Biochemist: The target is a bacterial NIPSNAP domain-containing protein: MDWGLHERKEGAMIVELRTYRLKAGCCEAFLEAFRAKSMPAHAEIGMKIAGPWVSLEEPDTFFFMRGFPDMESREPMKAKFYEGELWKRELEAQLMPMIVSYEVVLVEMREDGVKWT

The starting nanobody, numbered sequentially along its chain: QVQLQESGGGLVQPGGSLRLSCAASGSISSVNSVGWYRQAPGKQREPVAISTSDGTTNYAEPVKGRFTISRDNAQNKVYLQMNSLKPEDTAVYYCWLMKFRYDFLSWGQGTQVTVSS

Modelled complex:
Amino acid sequence: MDWGLHERKEGAMIVELRTYRLKAGCCEAFLEAFRAKSMPAHAEIGMKIAGPWVSLEEPDTFFFMRGFPDMESREPMKAKFYEGELWKRELEAQLMPMIVSYEVVLVEMREDGVKWT
Amino acid sequence: QVQLQESGGGLVQPGGSLRLSCAASGSISSVNSVGWYRQAPGKQREPVAISTSDGTTNYAEPVKGRFTISRDNAQNKVYLQMNSLKPEDTAVYYCWLMKFRYDFLSWGQGTQVTVSS
């Protein structure tokens, strides 16, 4: 073998750092659906989630991370969720009206530095 | 990349009506959501009306019953019919569209709506 297995123990992954700003009073309802429906569906597809975390300073604002094994898998995995029946039949209509804005920052990150769910 | 251009704004008396139009440079039949946001002086942008891909519409409480969003997928246009206008509706109105799968968000340049006697 080679020397190394290498940097293969590195556990690098591609992570979306996501910030969501919601309509006033909507954060609890949004996160209820997020935890109950979005997170399990993400896990089933193989997307990792860390969070959600509610902002201590900005009302109705929360954060989470969505992790992928590599850049090539990101689009297909997101497609499985957003083209799936849960999103199309239920979550889009439920969640979109609550969102004022959101931001995504894409980074490379070590998997072992975050507690994934 | 889809470009958006709003039109139809202007000065109108309280109780009057305006119809905003948003022309897209590409197909809107495949996007997850289209909608209208507004920004009044000194305030953050806020959602006004959203149409999701399943045909569901949602409205901000201050405009519910007075505003109607619609879209024409054949002409790649989104409309906002605004009736019973109030001085509080004075703002720059922005059209937007989003494909969540790609975190693609496009905004128009905005059209000014002014409601005053």

All structures and effects here are computed, not measured in experiments.

The first round is F100W, in the nanobody's CDR3. What happens?

Structural biologist: It is predicted to improve binding. The larger tryptophan keeps phenylalanine's packing against target Y82, W87, M96 and Y102, and its ring NH adds a hydrogen bond to target E92. That bond may explain the gain, though the pose shifts and some contacts disappear. This becomes the template.

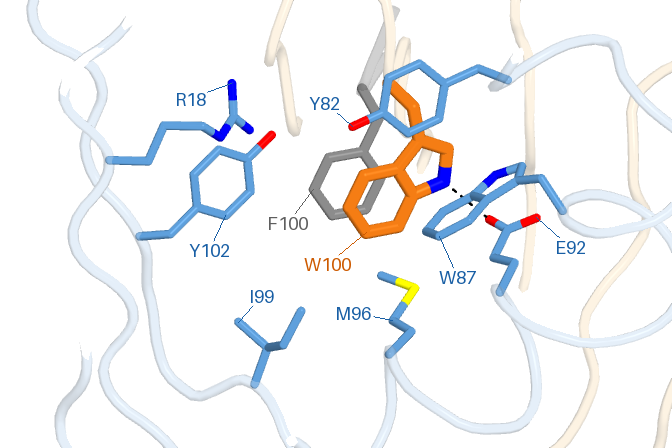
F100W near target Y82, W87, E92 and M96, with the old side chain gray, the new one orange and target residues blue. Only one of the repeated predictions is pictured each time, with dashes for its possible hydrogen bonds; some don't hold up in repeat predictions, and the text doesn't count them.

Biochemist: What about S33L, in CDR1?

Structural biologist: The variant is a much poorer predicted binder. Serine donates a hydrogen bond to target E92, which leucine cannot do. No reliable pose emerges, so the cause is uncertain.

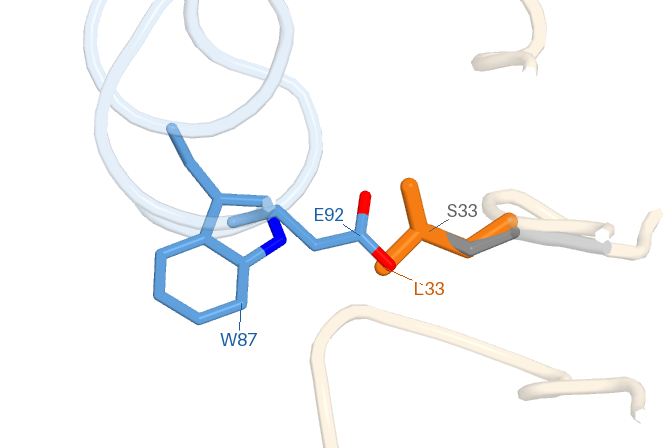
S33L laid onto the template's pose, near target W87 and E92.

Biochemist: And S33N?

Structural biologist: It is predicted to impair binding severely, again without a dependable pose. Asparagine can donate hydrogen bonds, so polarity alone seems insufficient. Perhaps space is tight beside binder W100, which also binds target E92.

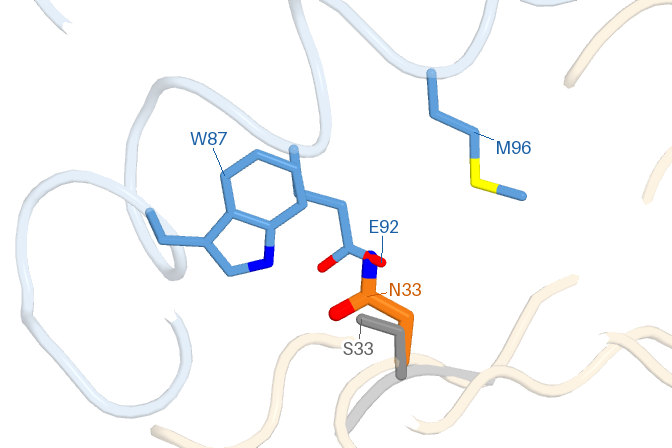
S33N laid onto the template's pose, near target W87, E92 and M96.

Biochemist: How does D54Y/L105S fare?

Structural biologist: The pair gives a better predicted binder and is carried forward. In CDR2, aspartate touches target K88, while tyrosine lies against both K88 and R89, whose long side chains suit an aromatic ring. In CDR3, leucine only grazes target M96 and serine makes no lasting contact. The pose also moves, and this round cannot separate the two replacements.

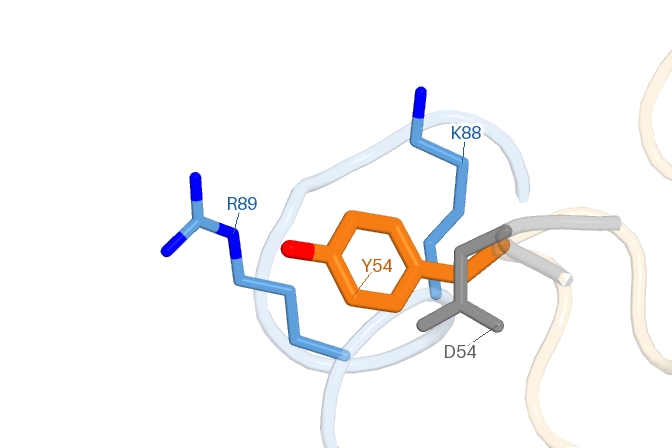
D54Y beside target K88 and R89, with the old binder laid onto the new pose.

Biochemist: What does M98F do in CDR3?

Structural biologist: It is predicted to impair binding greatly. Phenylalanine adds target M96 to methionine's contact with target Y102. But the pose shifts, and binder W100 leaves target W87, E92 and M96 for E75, K78 and A79. The two bulky rings may be competing for room.

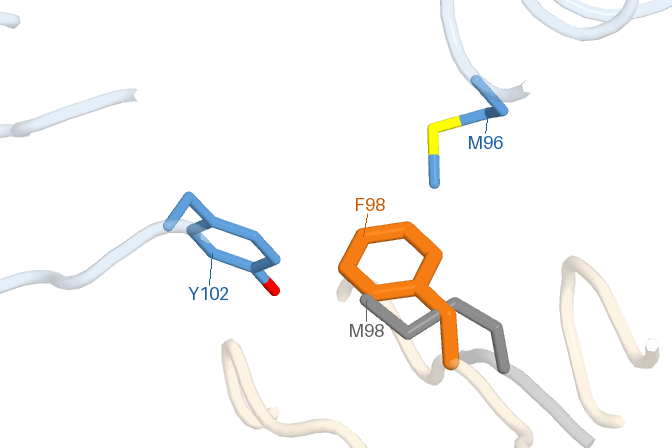
M98F with target M96 and Y102.

Biochemist: And R101Y, in the same loop?

Structural biologist: That makes a poorer predicted binder. Tyrosine retains the packing on target A79 and Y82 and the backbone hydrogen bond to target K78. Being neutral, it loses arginine's salt bridge to target E83, which is the likely cost.

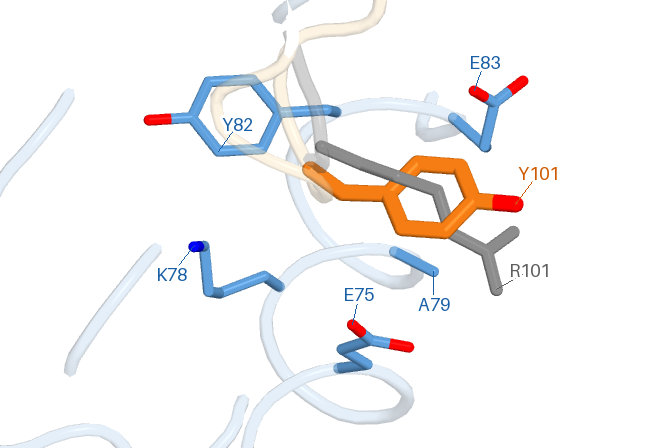
R101Y among target K78, A79, Y82 and E83.

Biochemist: What comes of S33R?

Structural biologist: A far poorer predicted binder, with no trustworthy pose. Arginine could in principle replace serine's hydrogen bond to target E92 with a salt bridge, but it may be too long for this spot.

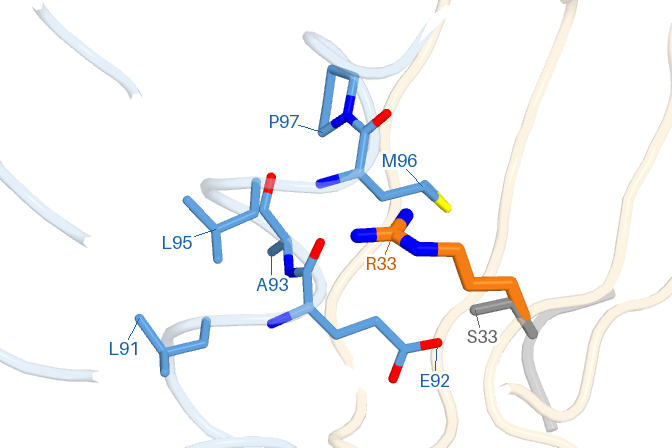
S33R laid onto the template's pose, near target E92, A93 and M96.

Biochemist: How about T52N, in CDR2?

Structural biologist: Predicted binding is essentially unchanged. Threonine's packing on target E92 and A93 gives way to a hydrogen bond from asparagine to the backbone of target K88. The trade appears even, and the template keeps threonine.

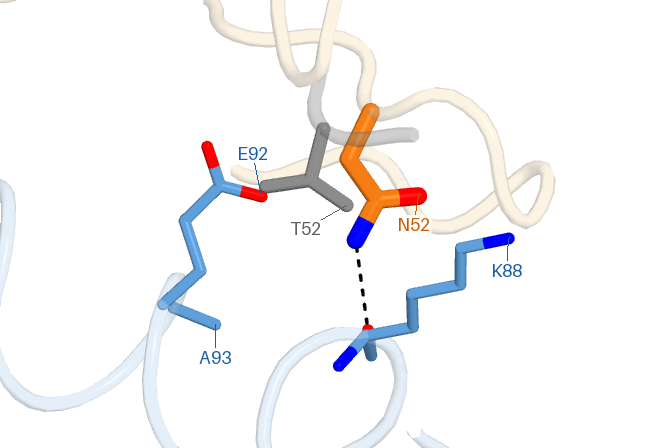
T52N with target K88, E92 and A93.

Biochemist: What happens with S33L/M98F/W100P together?

Structural biologist: The combination is predicted to improve binding and becomes the template. Proline touches only target Y82 and W87, giving up tryptophan's wider reach. Leucine now rests on target E92 and M96, and phenylalanine on target M96 and Y102. Serine and tryptophan no longer supply hydrogen bonds to target E92, but binder N32 and S53 do.

S33L and M98F each fare badly beside W100, so shrinking residue 100 plausibly makes room for them. The gain belongs to the set as a whole.

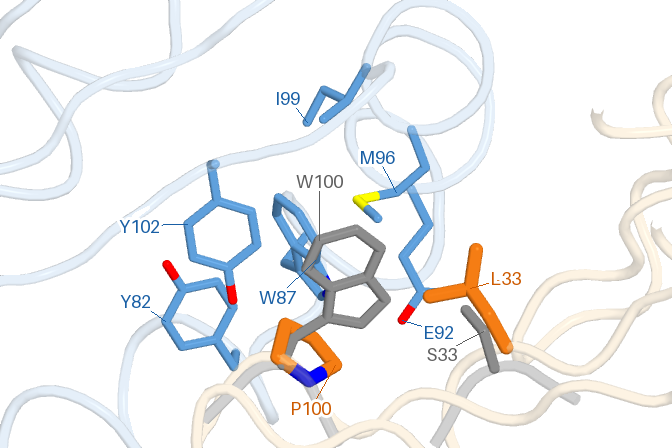
W100P and S33L near target Y82, W87, E92 and M96.

Biochemist: What of N32S/Y54D, in CDR1 and CDR2?

Structural biologist: This is predicted to impair binding sharply. Serine fails to keep asparagine's hydrogen bond to target E92. Aspartate loses tyrosine's hydrogen bond to target E85 and its packing on K88 and R89, and puts a negative charge near target E92. Either replacement could contribute.

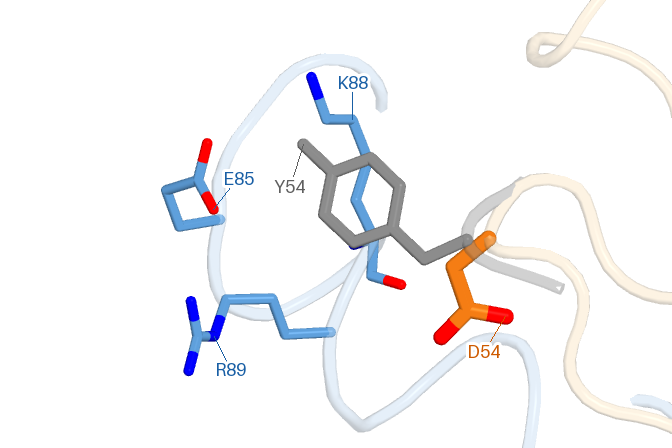
Y54D with target E85, K88 and R89.

Biochemist: And L33A?

Structural biologist: It yields a much poorer predicted binder. Alanine is too short to maintain leucine's contacts with target E92 and M96, and binder Y54 also loses its bond to target E85. With proline at 100, position 33 seems to need enough bulk to fill the space.

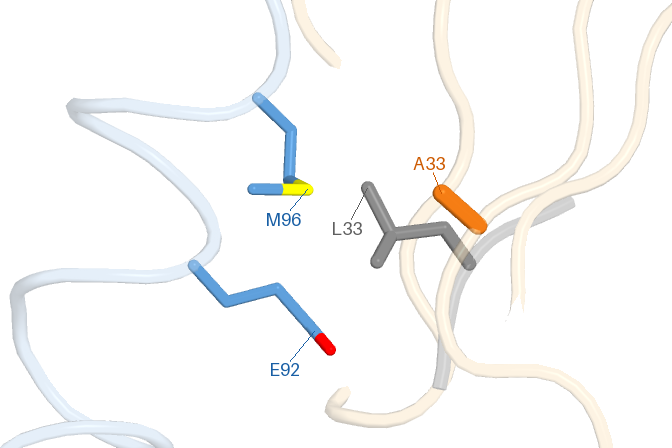
L33A with target E92 and M96.

Biochemist: What does Y54D do alone?

Structural biologist: It is enough to impair predicted binding heavily. Tyrosine's contacts with target E85, K88 and R89 shrink to a faint touch on K88 and E92, and binder N32 loses its bond to target E92. Despite the basic residues nearby, an acid seems a poor substitute for the ring.

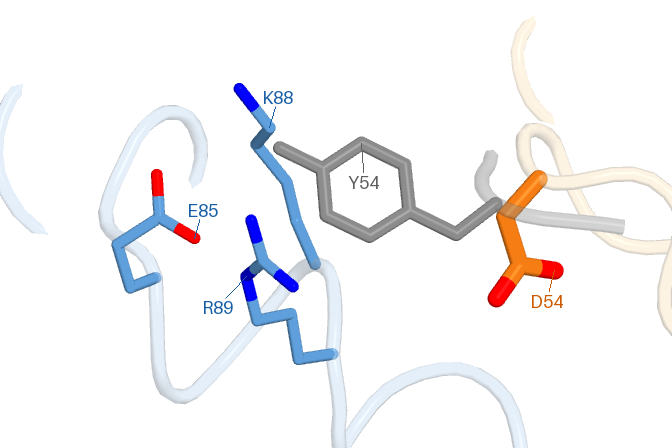
Y54D alongside target E85, K88 and R89.

Biochemist: How does N58R, in CDR2, turn out?

Structural biologist: The variant is a far poorer predicted binder. Arginine extends asparagine's contact with target P97 to A93, but neither offers a partner for its charge. Binder N32, S53 and Y54 all lose contacts, suggesting that the long side chain disturbs the neighboring fit.

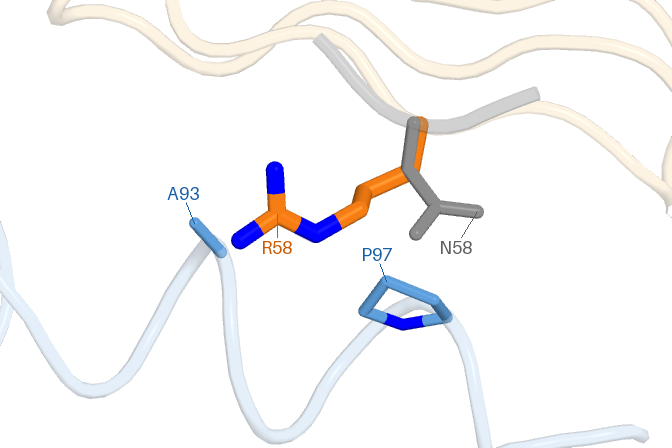
N58R with target A93 and P97.

Biochemist: And Y54R/F98D/R101K?

Structural biologist: They are predicted to impair binding drastically, leaving no credible pose. The changes remove the ring beside target K88 and R89, put an acid where phenylalanine meets target M96 and Y102, and shorten the partner of target E75. Their separate effects cannot be told apart.

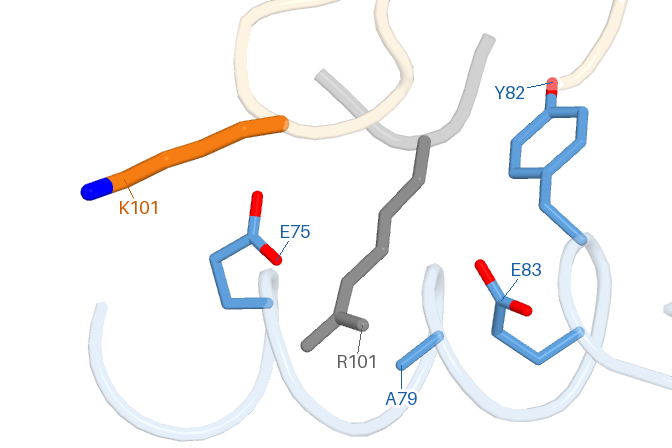
R101K laid onto the template's pose, near target E75, A79, Y82 and E83.

Biochemist: What about N58V?

Structural biologist: Valine makes a better predicted binder, and the template adopts it. Like arginine, it touches target A93 as well as P97, but it is compact and nonpolar, which probably suits that surface. The framework gains too: binder Y37 hydrogen-bonds to the backbone of target I99, and both Y37 and Q44 meet target V100.

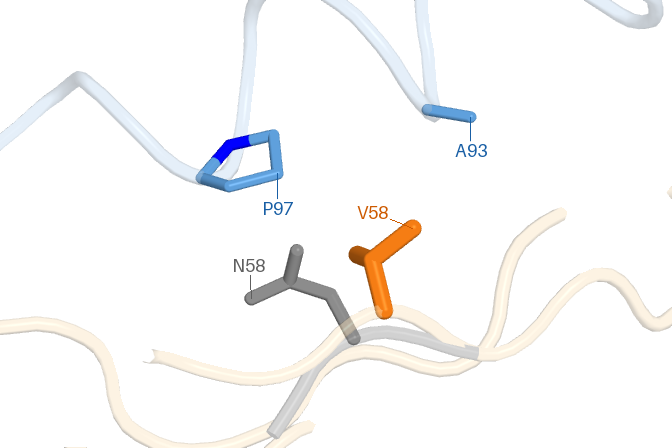
N58V with target A93 and P97.

Biochemist: What is the effect of T52S?

Structural biologist: It is predicted to impair binding substantially. Serine gains a hydrogen bond to target E92 but loses threonine's packing on E92 and A93, while binder N32 loses its own bond to that glutamate. Asparagine is tolerated in an earlier template, so serine may be too small, though the contacts do not fully explain so large a drop.

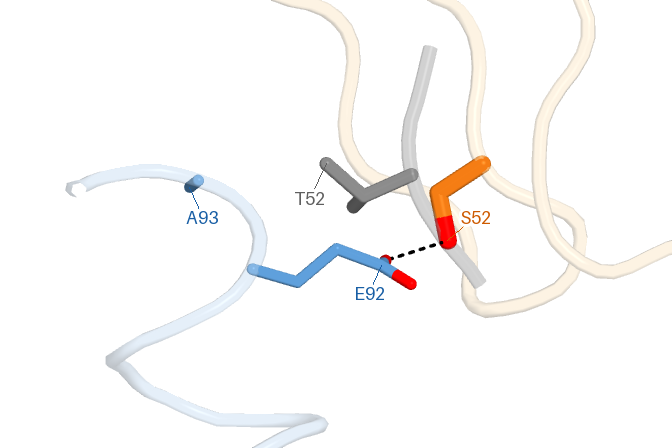
T52S with target E92 and A93.

Biochemist: How about Y54D/P100F/R101G?

Structural biologist: The result is a much poorer predicted binder with no convincing pose. Y54D is already damaging alone. In addition, phenylalanine restores bulk where proline meets target Y82 and W87, and glycine cannot form arginine's salt bridges to target E75 and E83.

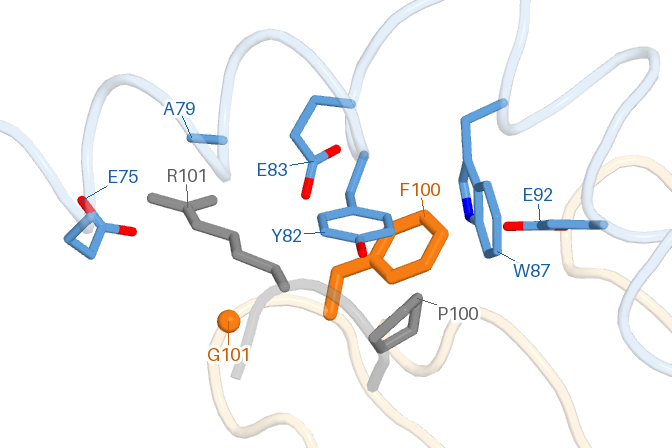
R101G and P100F laid onto the template's pose, near target E75, Y82, E83 and W87.

Biochemist: And Y54G?

Structural biologist: Predicted binding is strongly impaired. Glycine makes a backbone hydrogen bond to target E92, but tyrosine's contacts with E85, K88 and R89 vanish. Since no charge is introduced, losing the tyrosine side chain appears costly in itself.

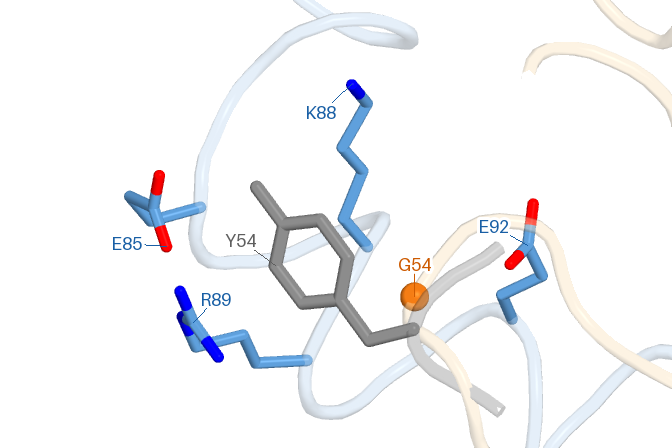
Y54G with target E85, K88, R89 and E92.

Biochemist: What does R101K do by itself?

Structural biologist: It leaves predicted binding about the same. Lysine loses the salt bridge to target E75 but keeps the one to E83, still packs on A79 and Y82, and gains a backbone hydrogen bond to K78. Together with the tyrosine result, this suggests that positive charge matters here. Arginine stays.

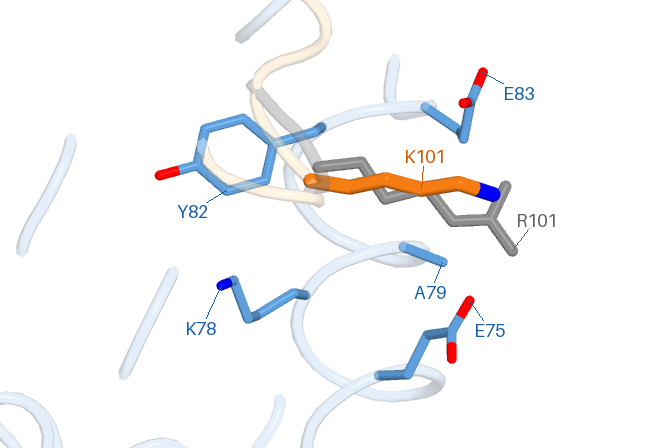
R101K among target E75, K78, A79, Y82 and E83.

Biochemist: Which design is best overall?

Structural biologist: The one carrying S33L/D54Y/N58V/M98F/F100P/L105S relative to the start. It is a far better predicted binder, with a confidently modelled interface.

Its sequence is: QVQLQESGGGLVQPGGSLRLSCAASGSISSVNLVGWYRQAPGKQREPVAISTSYGTTVYAEPVKGRFTISRDNAQNKVYLQMNSLKPEDTAVYYCWLFKPRYDFSSWGQGTQVTVSS

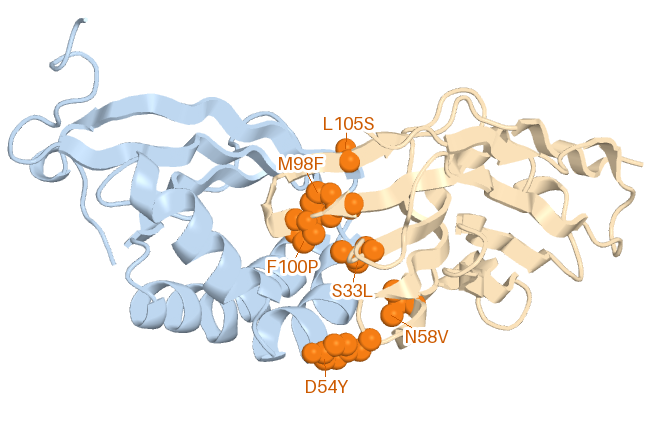
The final complex, with the target pale blue, the binder pale orange and side chains that differ from the start as orange spheres.

Biochemist: So what does this target want from a binder?

Structural biologist: The predictions favor nonpolar side chains of well-matched size. Binder L33, F98 and a small P100 together cover target M96, Y102, Y82 and W87, while compact V58 suits target A93 and P97. Binder Y54 supplies a ring against target K88 and R89 and a hydrogen bond to E85. Binder T52 packs on target E92, with N32 and S53 hydrogen-bonding to it. Position 101 prefers arginine or lysine facing target E83.

Binder D103 pairs with target R18 and K78, and framework Y37 and P47 meet target I99 and V100, though these positions are not varied.

The predictions disfavor tryptophan at 100 combined with either a larger residue at 33 or phenylalanine at 98. In the proline-containing design, they also argue against alanine at 33, serine at 52, aspartate or glycine at 54, and arginine at 58. Positions 33, 98 and 100 are best chosen together.